Side-chain swaps in a minibinder against a recombinase family protein

The target was a recombinase family protein from unclassified Oscillospiraceae, or possibly one domain of it.

Target sequence: MDKITALYCRFAYGDVPEIIEEQKALLLQAASDNGLSNTRFYVDSGVSGLTMDRPAFNELMADMENGLIEAVIAQDASRICRRSSVSAEYIEEIFPAHGVRFLSAEAPSDKSLMDILLAARDSSKETR

Starting minibinder sequence: PSLPERFVDAVRRGDPREAAVVYREIIDRAEENGLSEEAFRRLVRDIIQSLRANGVSRTVMARAFRRVARLLAQ

In silico complex, binder last:
């Protein structure tokens, strides 16, 4: 059975078409580089990165629950959620529990690394 | 060793539980001392630079930091 490689995109309000197409191209390249040819886009536009109730993400999770997904590719973990504890739960626990691997298409930068730790700090303040 | 040095060492060793404990202490101490947002960001930048200087790749850092984030949420 040829399972789907989900190419997940999330864009904030006001992102321009050129940025959207650049991200899509990045995800397609990552899939090709990993020998993953059965790809499908799941795209959420104009949605908050802080909540998980998103139309395309919900569809992706439903397909995953039905055993249709083999991999999720996103630009980076923040596309799953800007709250790093939430994105980590998906990437380190939920996806692996379904046999689904996560691939980050963009190499980490100093900024993205800082964002992980700063978000973790901010989340810890909210839950205490 | 200083808290930042302890964090760097825990990440280098692949010990996310210790890294999370130390990072919690860093957060708490920064709050107690009234550290500005700019100063906290510089501290985090310095940690990343120290890890790079110790041969830890950005990919390894990202994995470690995600595990720290998960552990802090518990």
């Amino acid at each position: 059975m040829d399972k789907i490689t989900a190419l997940y995109c999330r864009f904030a309000y006001g992102d321009v078409p050129e940025i959207i197409e650049e991200q899509k191209a990045l995800l397609l390249q990552a899939a090709s580089d990993n020998g993953l040819s059965n790809t499908r886009f799941y795209v959420d536009s104009g949605v908050s990165g802080l909540t998980m109730d998103r139309p395309a993400f919900n569809e992706l999770m439903a397909d995953m629950e039905n055993g249709l997904i083999e991999a999720v590719i996103a630009q980076d973990a923040s596309r799953i959620c800007r709250r790093s504890s939430v994105s980590a739960e998906y990437i380190e626990e939920i996806f692996p529990a379904h046999g689904v691997r996560f691939l980050s298409a963009e190499a980490p930068s100093d900024k993205s690394l800082m964002d992980i730790l700063l978000a973790a700090r901010d989340s810890s303040k909210e839950t205490r | 060793p200083s808290l930042p040095e302890r964090f760097v060492d825990a990440v280098r060793r692949g010990d996310p539980r210790e890294a999370a404990v130390v990072y919690r202490e860093i957060i708490d101490r920064a709050e107690e001392n009234g550290l500005s947002e700019e100063a906290f960001r510089r501290l985090v930048r310095d940690i990343i630079q120290s890890l790079r200087a110790n041969g830890v790749s950005r990919t390894v850092m990202a994995r470690a930091f995600r595990r720290v984030a998960r552990l802090l949420a518990q």

Every structure and binding outcome described here was computed, and none was measured.

In the first round, the R24K/R67M variant's binding was predicted to parallel that of the starting binder, which remained the working design. Binder R24 had only grazed target S124, and the lysine lay near the like charge of target R128. Binder R67 had made slight contact with target E92, and methionine found no steady partner. Neither arginine appeared to contribute much at this stage.

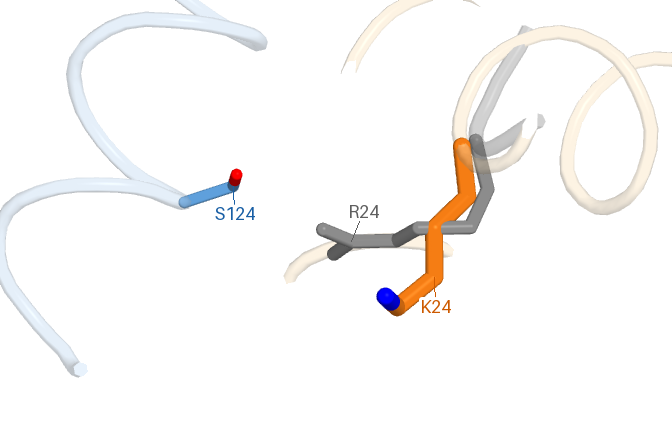
R24K beside target S124, with the old side chain gray, the new one orange and target residues blue. The close-ups each come from a single predicted structure, whose polar contacts are dashed; the text goes by what most predictions agree on, which may be fewer bonds.

Under L51A/R58S, predicted binding was essentially unaffected, and the swaps were not kept. Binder position 51 had no steady contact with the target in either form. Binder R58 had rested against target P108, S109 and L113 and formed a salt bridge with D110, whereas serine reached only P108. That salt bridge therefore seemed dispensable.

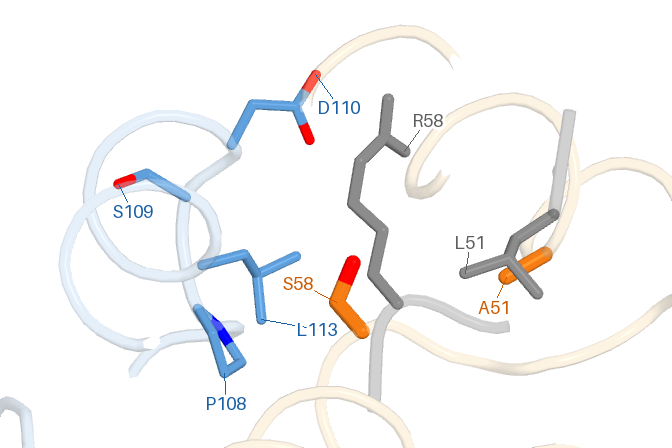
R58S and L51A, with target P108, S109, D110 and L113.

I48M/R58H/M61R greatly reduced predicted engagement and was discarded. Binder I48, R58 and M61 had all lain against target L113. Histidine stayed on it, but M48 met D110 and M114 instead, and R61 paired with D110. The salt bridges from binder R66 and R70 to target E92 and E93 also disappeared. A new charge pair was probably poor compensation for stripping nonpolar cover from L113, although no swap was tested alone.

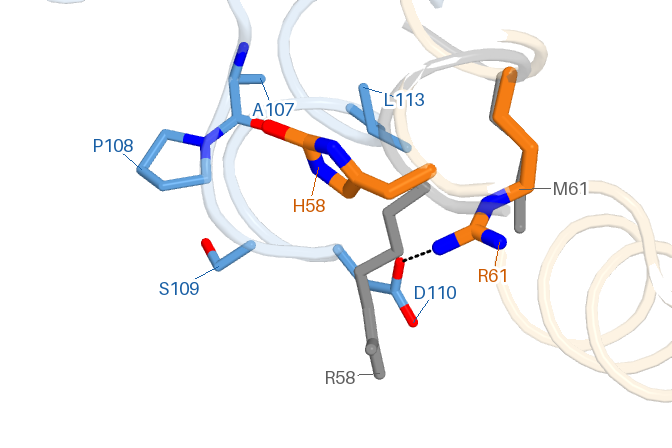
R58H and M61R near target A107, P108, S109, D110 and L113, with the old binder laid onto the new pose.

For predicted binding, R24L/I27V was neutral, leaving the working design unchanged. Leucine exchanged the binder's faint contact with target S124 for packing against R128, and valine leaned on target R121 as isoleucine had. An arginine's hydrocarbon stem can accommodate nonpolar neighbours of different sizes, which may explain the tolerance.

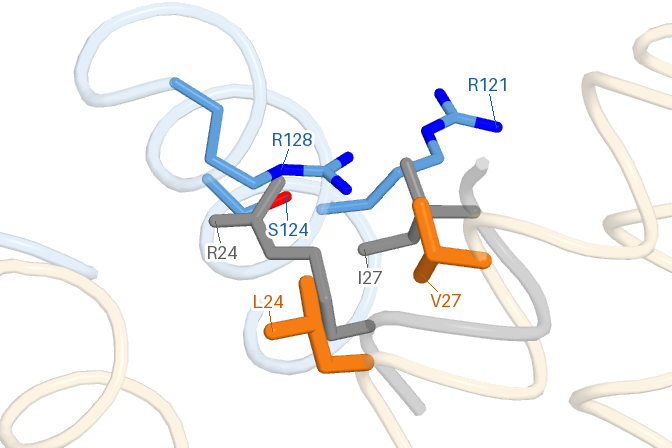
I27V and R24L, with target R121, S124 and R128.

The E37W/A62T variant was predicted to associate less readily than the working design and was dropped. Binder E37 had formed a salt bridge with target R121. Tryptophan instead hydrogen-bonded to S78 and spread over R79, R82, L118, R121 and D122, while T62 left the alanine's contact with target P108. The pose shifted, breaking the salt bridges to target D110 and E92, so the large ring may have gained its contacts at the expense of the fit elsewhere.

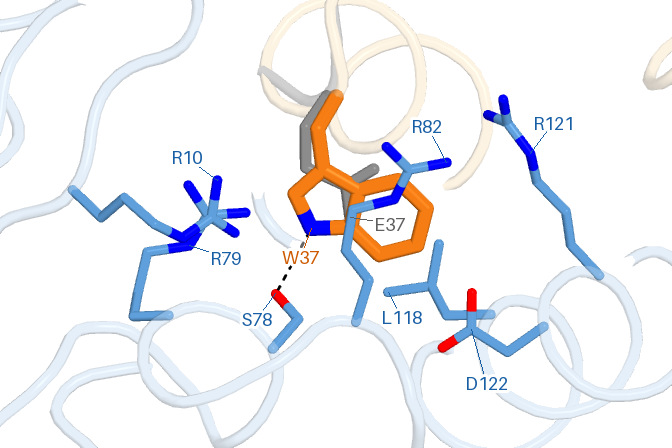
E37W among target R10, S78, R79, R82, L118, R121 and D122, with the old binder laid onto the new pose.

The set R24H/F65I/A73Q ranked below the working design in predicted binding and was not retained. Binder positions 24 and 73 were marginal to the interface before and after. Isoleucine 65 met the same target residues as phenylalanine, L113, I116 and L117, but binder F7 lost L117 and R41 lost M114. The smaller, branched side chain plausibly filled this hydrophobic surface less well.

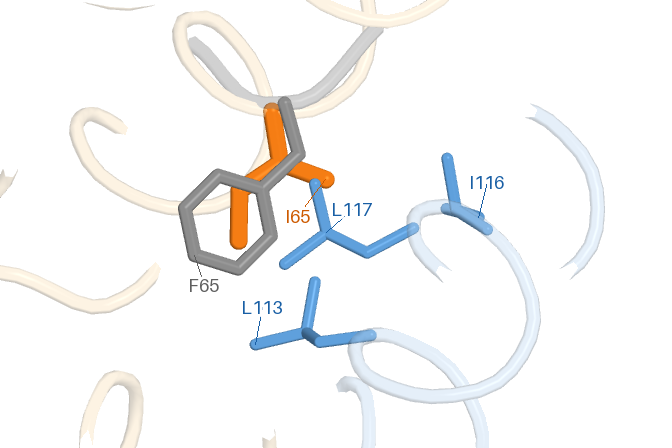
F65I against target L113, I116 and L117, with the old binder laid onto the new pose.

The E37S/A62E variant was likewise predicted to underperform and was set aside. Serine was too short to maintain the binder's salt bridge with target R121, and E62 merely brushed target L113 and I116 where alanine had sat against P108. The salt bridges to target D110 and E92 were also lost. The two swaps' contributions could not be separated.

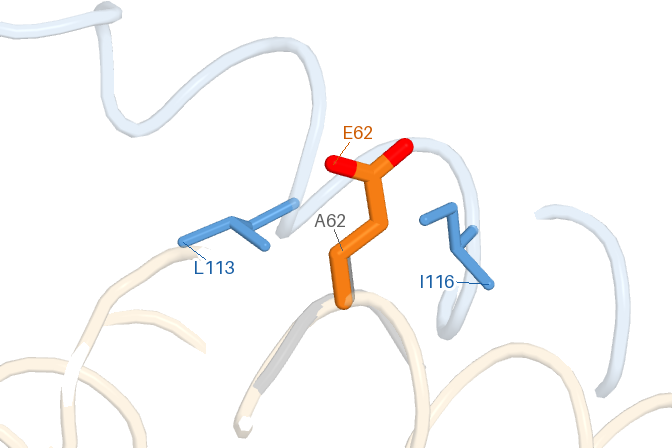
A62E near target L113 and I116, with the old binder laid onto the new pose.

Under F40Y/R45H, predicted binding was about the same, and the working design stood. Tyrosine preserved the binder's aromatic contact with target L118 and R121, suggesting room for a hydroxyl there. Histidine settled against target M114, which arginine had scarcely reached, and binder Q49 gained a hydrogen bond to target D110, without evident benefit.

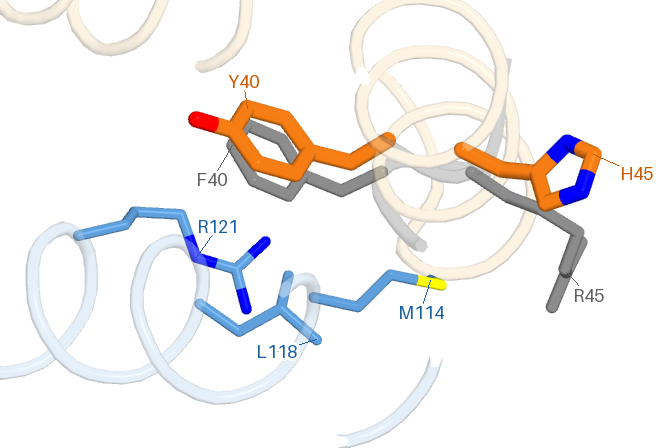
F40Y and R45H, with target M114, L118 and R121.

F65I/R66I lowered predicted engagement and was not adopted. Binder I65 again kept its three target partners, and again F7 and R41 lost contacts, strengthening the suspicion that this position needed the ring. Binder R66 had lain against target I91 and paired with E92, whereas isoleucine only skimmed I116. Nonpolar character without reach seemed to offer little at position 66.

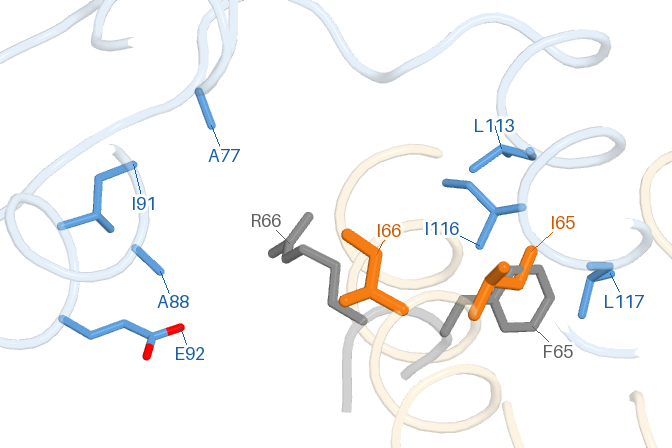
F65I and R66I, with target A77, A88, I91, E92, L113, I116 and L117.

For predicted binding, Y23F/R66F/A69L was beneficial, and this variant became the working design. Binder F23 gave up the tyrosine's hydrogen bond to the backbone of target L117 but packed against both L117 and A120. F66 traded the E92 salt bridge for contact with target A77, A88, I91, E92 and I116. L69 extended from the alanine's sole partner, target S84, to S85, A88, I116, A119 and A120. Alanines and serines leave space on a helical surface, and the two bulky nonpolar side chains probably filled it, although the gain belonged to the three swaps together.

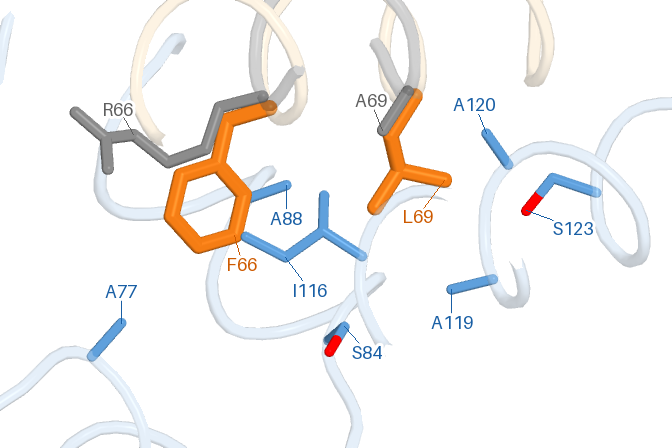
R66F and A69L, with target A77, S84, A88, I116, A119, A120 and S123.

The E37Q variant was predicted to associate as readily as the new working design and was not carried forward. The binder's salt bridge with target R121 became a hydrogen bond. This lone swap suggested that a polar side chain of the same length sufficed, even without the charge.

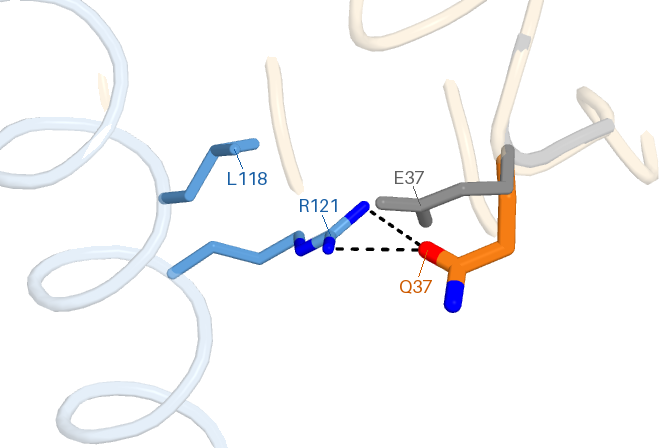
E37Q, with target L118 and R121.

The pair R58I/L69E stood far below the working design in predicted binding and was rejected. Binder I58 kept target P108 and L113 but could not pair with D110. E69 hydrogen-bonded to target S123 and the backbone of S85, yet lost the leucine's contacts with A88 and I116, while binder F66 slipped from I91 and E92. Since serine had been tolerated at position 58, the likelier cause was the cost of placing a carboxylate, away from water, in a largely nonpolar site.

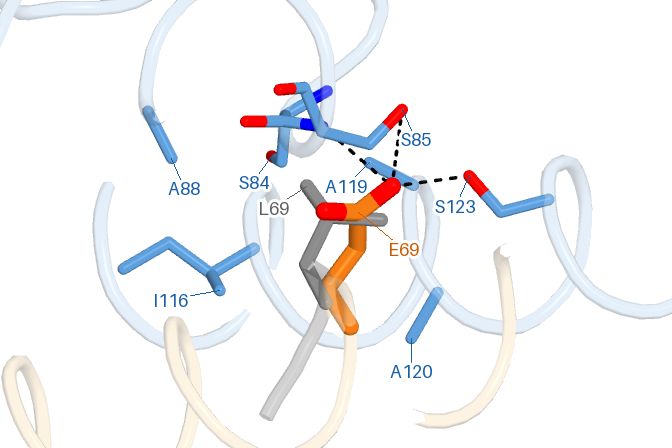
L69E among target S84, S85, A88, I116, A119, A120 and S123.

The R67G/L72N variant's predicted binding fell far short of the working design's, so it too was discarded. In the working design, binder R67 formed a salt bridge with target E92, and L72 lay against A120 and S124 with a backbone hydrogen bond to T127. Glycine made no steady contact, and asparagine hardly reached A120. Both residues also favor helices less than those they replaced, so the binder's fourth helix may have been destabilized as well.

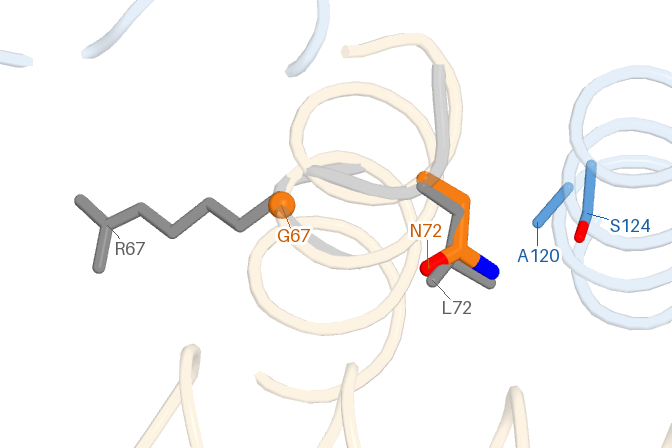
L72N and R67G, with target A120 and S124 and the old binder laid onto the new pose.

Under R58A/F66R/L69A, predicted binding was worse, and the working design was retained. Binder A58 touched only target P108. R66 recovered its salt bridge with target E92 but lost A77, and A69 kept only A120 of the leucine's partners. This partial reversal supported the view that nonpolar bulk at positions 66 and 69 was worth more than the charge pair.

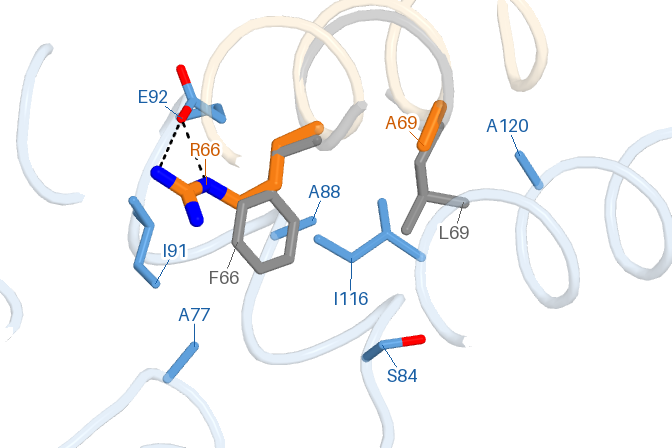
F66R and L69A, with target A77, S84, A88, I91, E92, I116 and A120.

A62E improved predicted engagement and entered the working design. Glutamate lay against target P108, as alanine had, and binder I48 regained target M114, but these contacts did not clearly explain the gain. The same swap had fared worse alongside E37S in the starting binder, so its effect apparently depended on the background or had been masked by its partner.

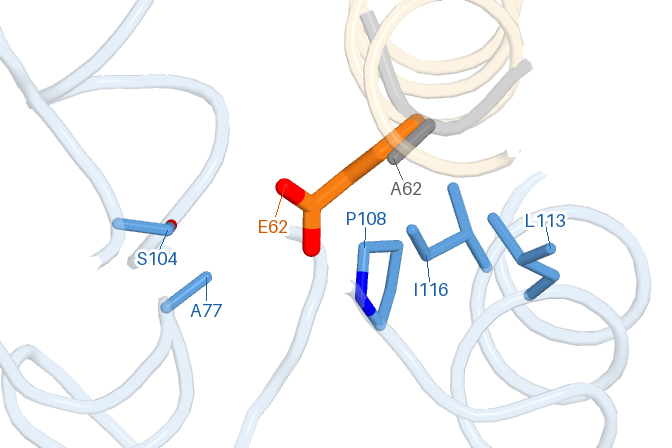
A62E, with target A77, S104, P108, L113 and I116.

For predicted binding, R45M/R67K was also beneficial, and both swaps were kept. Binder M45 packed against target D110 as well as the arginine's partner, M114, and Q49 gained a hydrogen bond to D110. K67 preserved the salt bridge with target E92. A flexible, uncharged side chain may have suited M114 better, but the Q49 bond had appeared earlier without benefit, and neither swap was isolated.

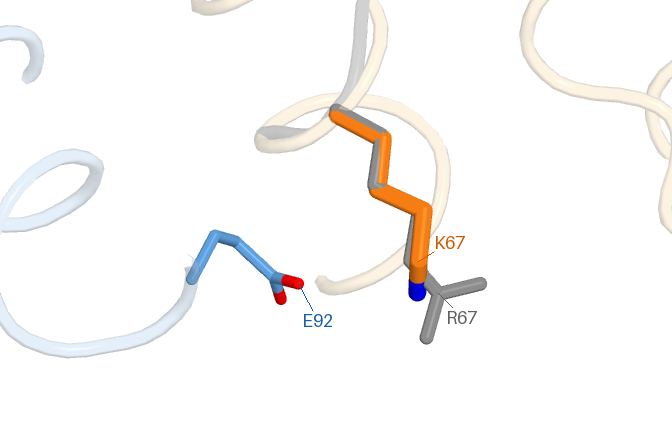
R67K beside target E92.

The R58A/E62A/F66R variant was predicted to associate less readily than the working design and was dropped. Binder A58 lost target L113, while A62 stayed on P108. R66 lost target A77 and paired with E92, whose salt bridges to binder R63 and K67 vanished. The arginine may simply have displaced other partners of E92, though undoing the favorable A62E probably contributed too.

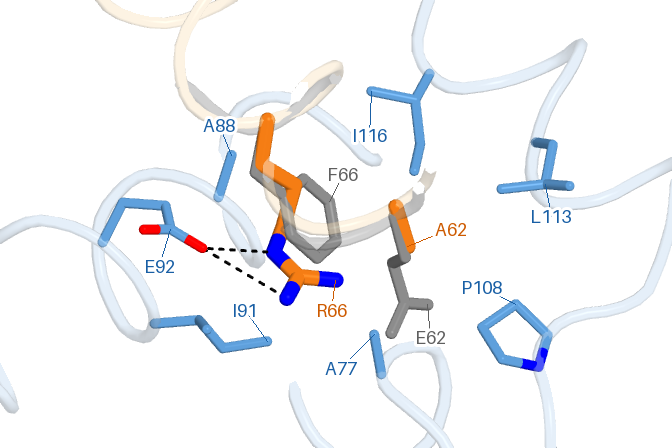
F66R and E62A, with target A77, A88, I91, E92, P108, L113 and I116.

The set F23L/R58E/R63M ranked lower in predicted binding and was not kept. Binder L23 barely reached target L117 and A120, which the ring had covered. E58 stayed on target P108 and L113 but brought a negative charge close to D110, and M63 lost the arginine's contact with target I91 and salt bridge with E92. Any of these could have been responsible.

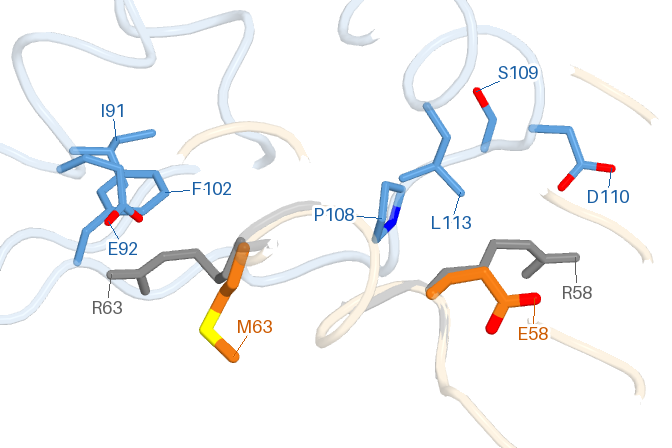
R58E and R63M, with target I91, E92, F102, P108, S109, D110 and L113.

The F40R/E62D variant was predicted to underperform by a wide margin and was rejected. Binder F40 had covered target L118 and R121, and E62 had met P108, but the variant could not be placed on the target with confidence, so its contacts were unknown. A positive charge facing L118 and R121 would be expected to be unfavorable, and aspartate is shorter and less suited to a helix than glutamate.

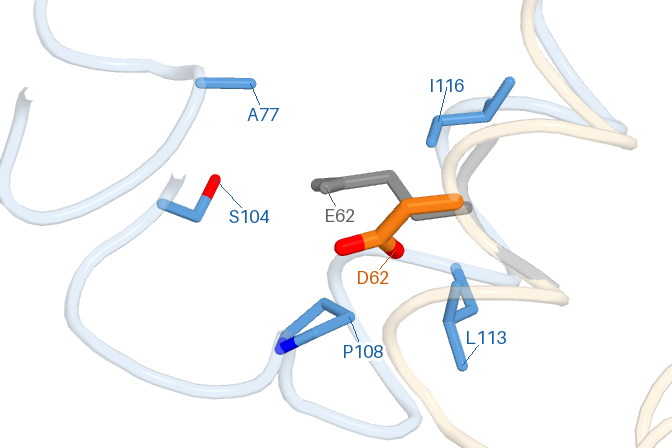
E62D near target A77, S104, P108, L113 and I116, with the variant laid onto the earlier design's pose.

The best design overall carried Y23F/R45M/A62E/R66F/R67K/A69L. Its predicted binding was far better than that of the starting binder, and its interface was modelled with confidence.

Final minibinder sequence: PSLPERFVDAVRRGDPREAAVVFREIIDRAEENGLSEEAFRRLVMDIIQSLRANGVSRTVMERAFFKVLRLLAQ

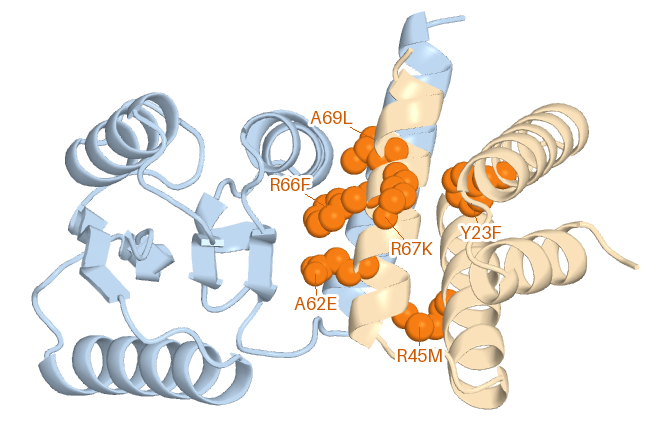
The final complex, with the target pale blue, the binder pale orange and side chains that differ from the start shown as orange spheres.

The predictions favored a binder that covered the target's helical face at L113, M114, I116, L117 and L118 with nonpolar side chains, supplied by binder F7, V44, M45, I48 and M61 and by aromatic rings at positions 23, 40 and 65. They also favored phenylalanine at 66 and leucine at 69 in the space around target A77, S84, A88, I116 and A120, with L72 alongside. Around this core, they favored long basic residues at binder 63, 67 and 70 facing target E92 and E93, glutamate at 62 beside P108, and either glutamate or glutamine at 37 facing R121. Binder positions 24 and 27 appeared more permissive.

On evidence drawn mostly from combined swaps, the predictions disfavored charges at binder 40, 61 and 69, an acid at 58 near target D110, smaller replacements for the rings at 23, 65 and 66, tryptophan at 37, and glycine or asparagine in the fourth helix. New polar bonds did not appear to make up for lost nonpolar packing.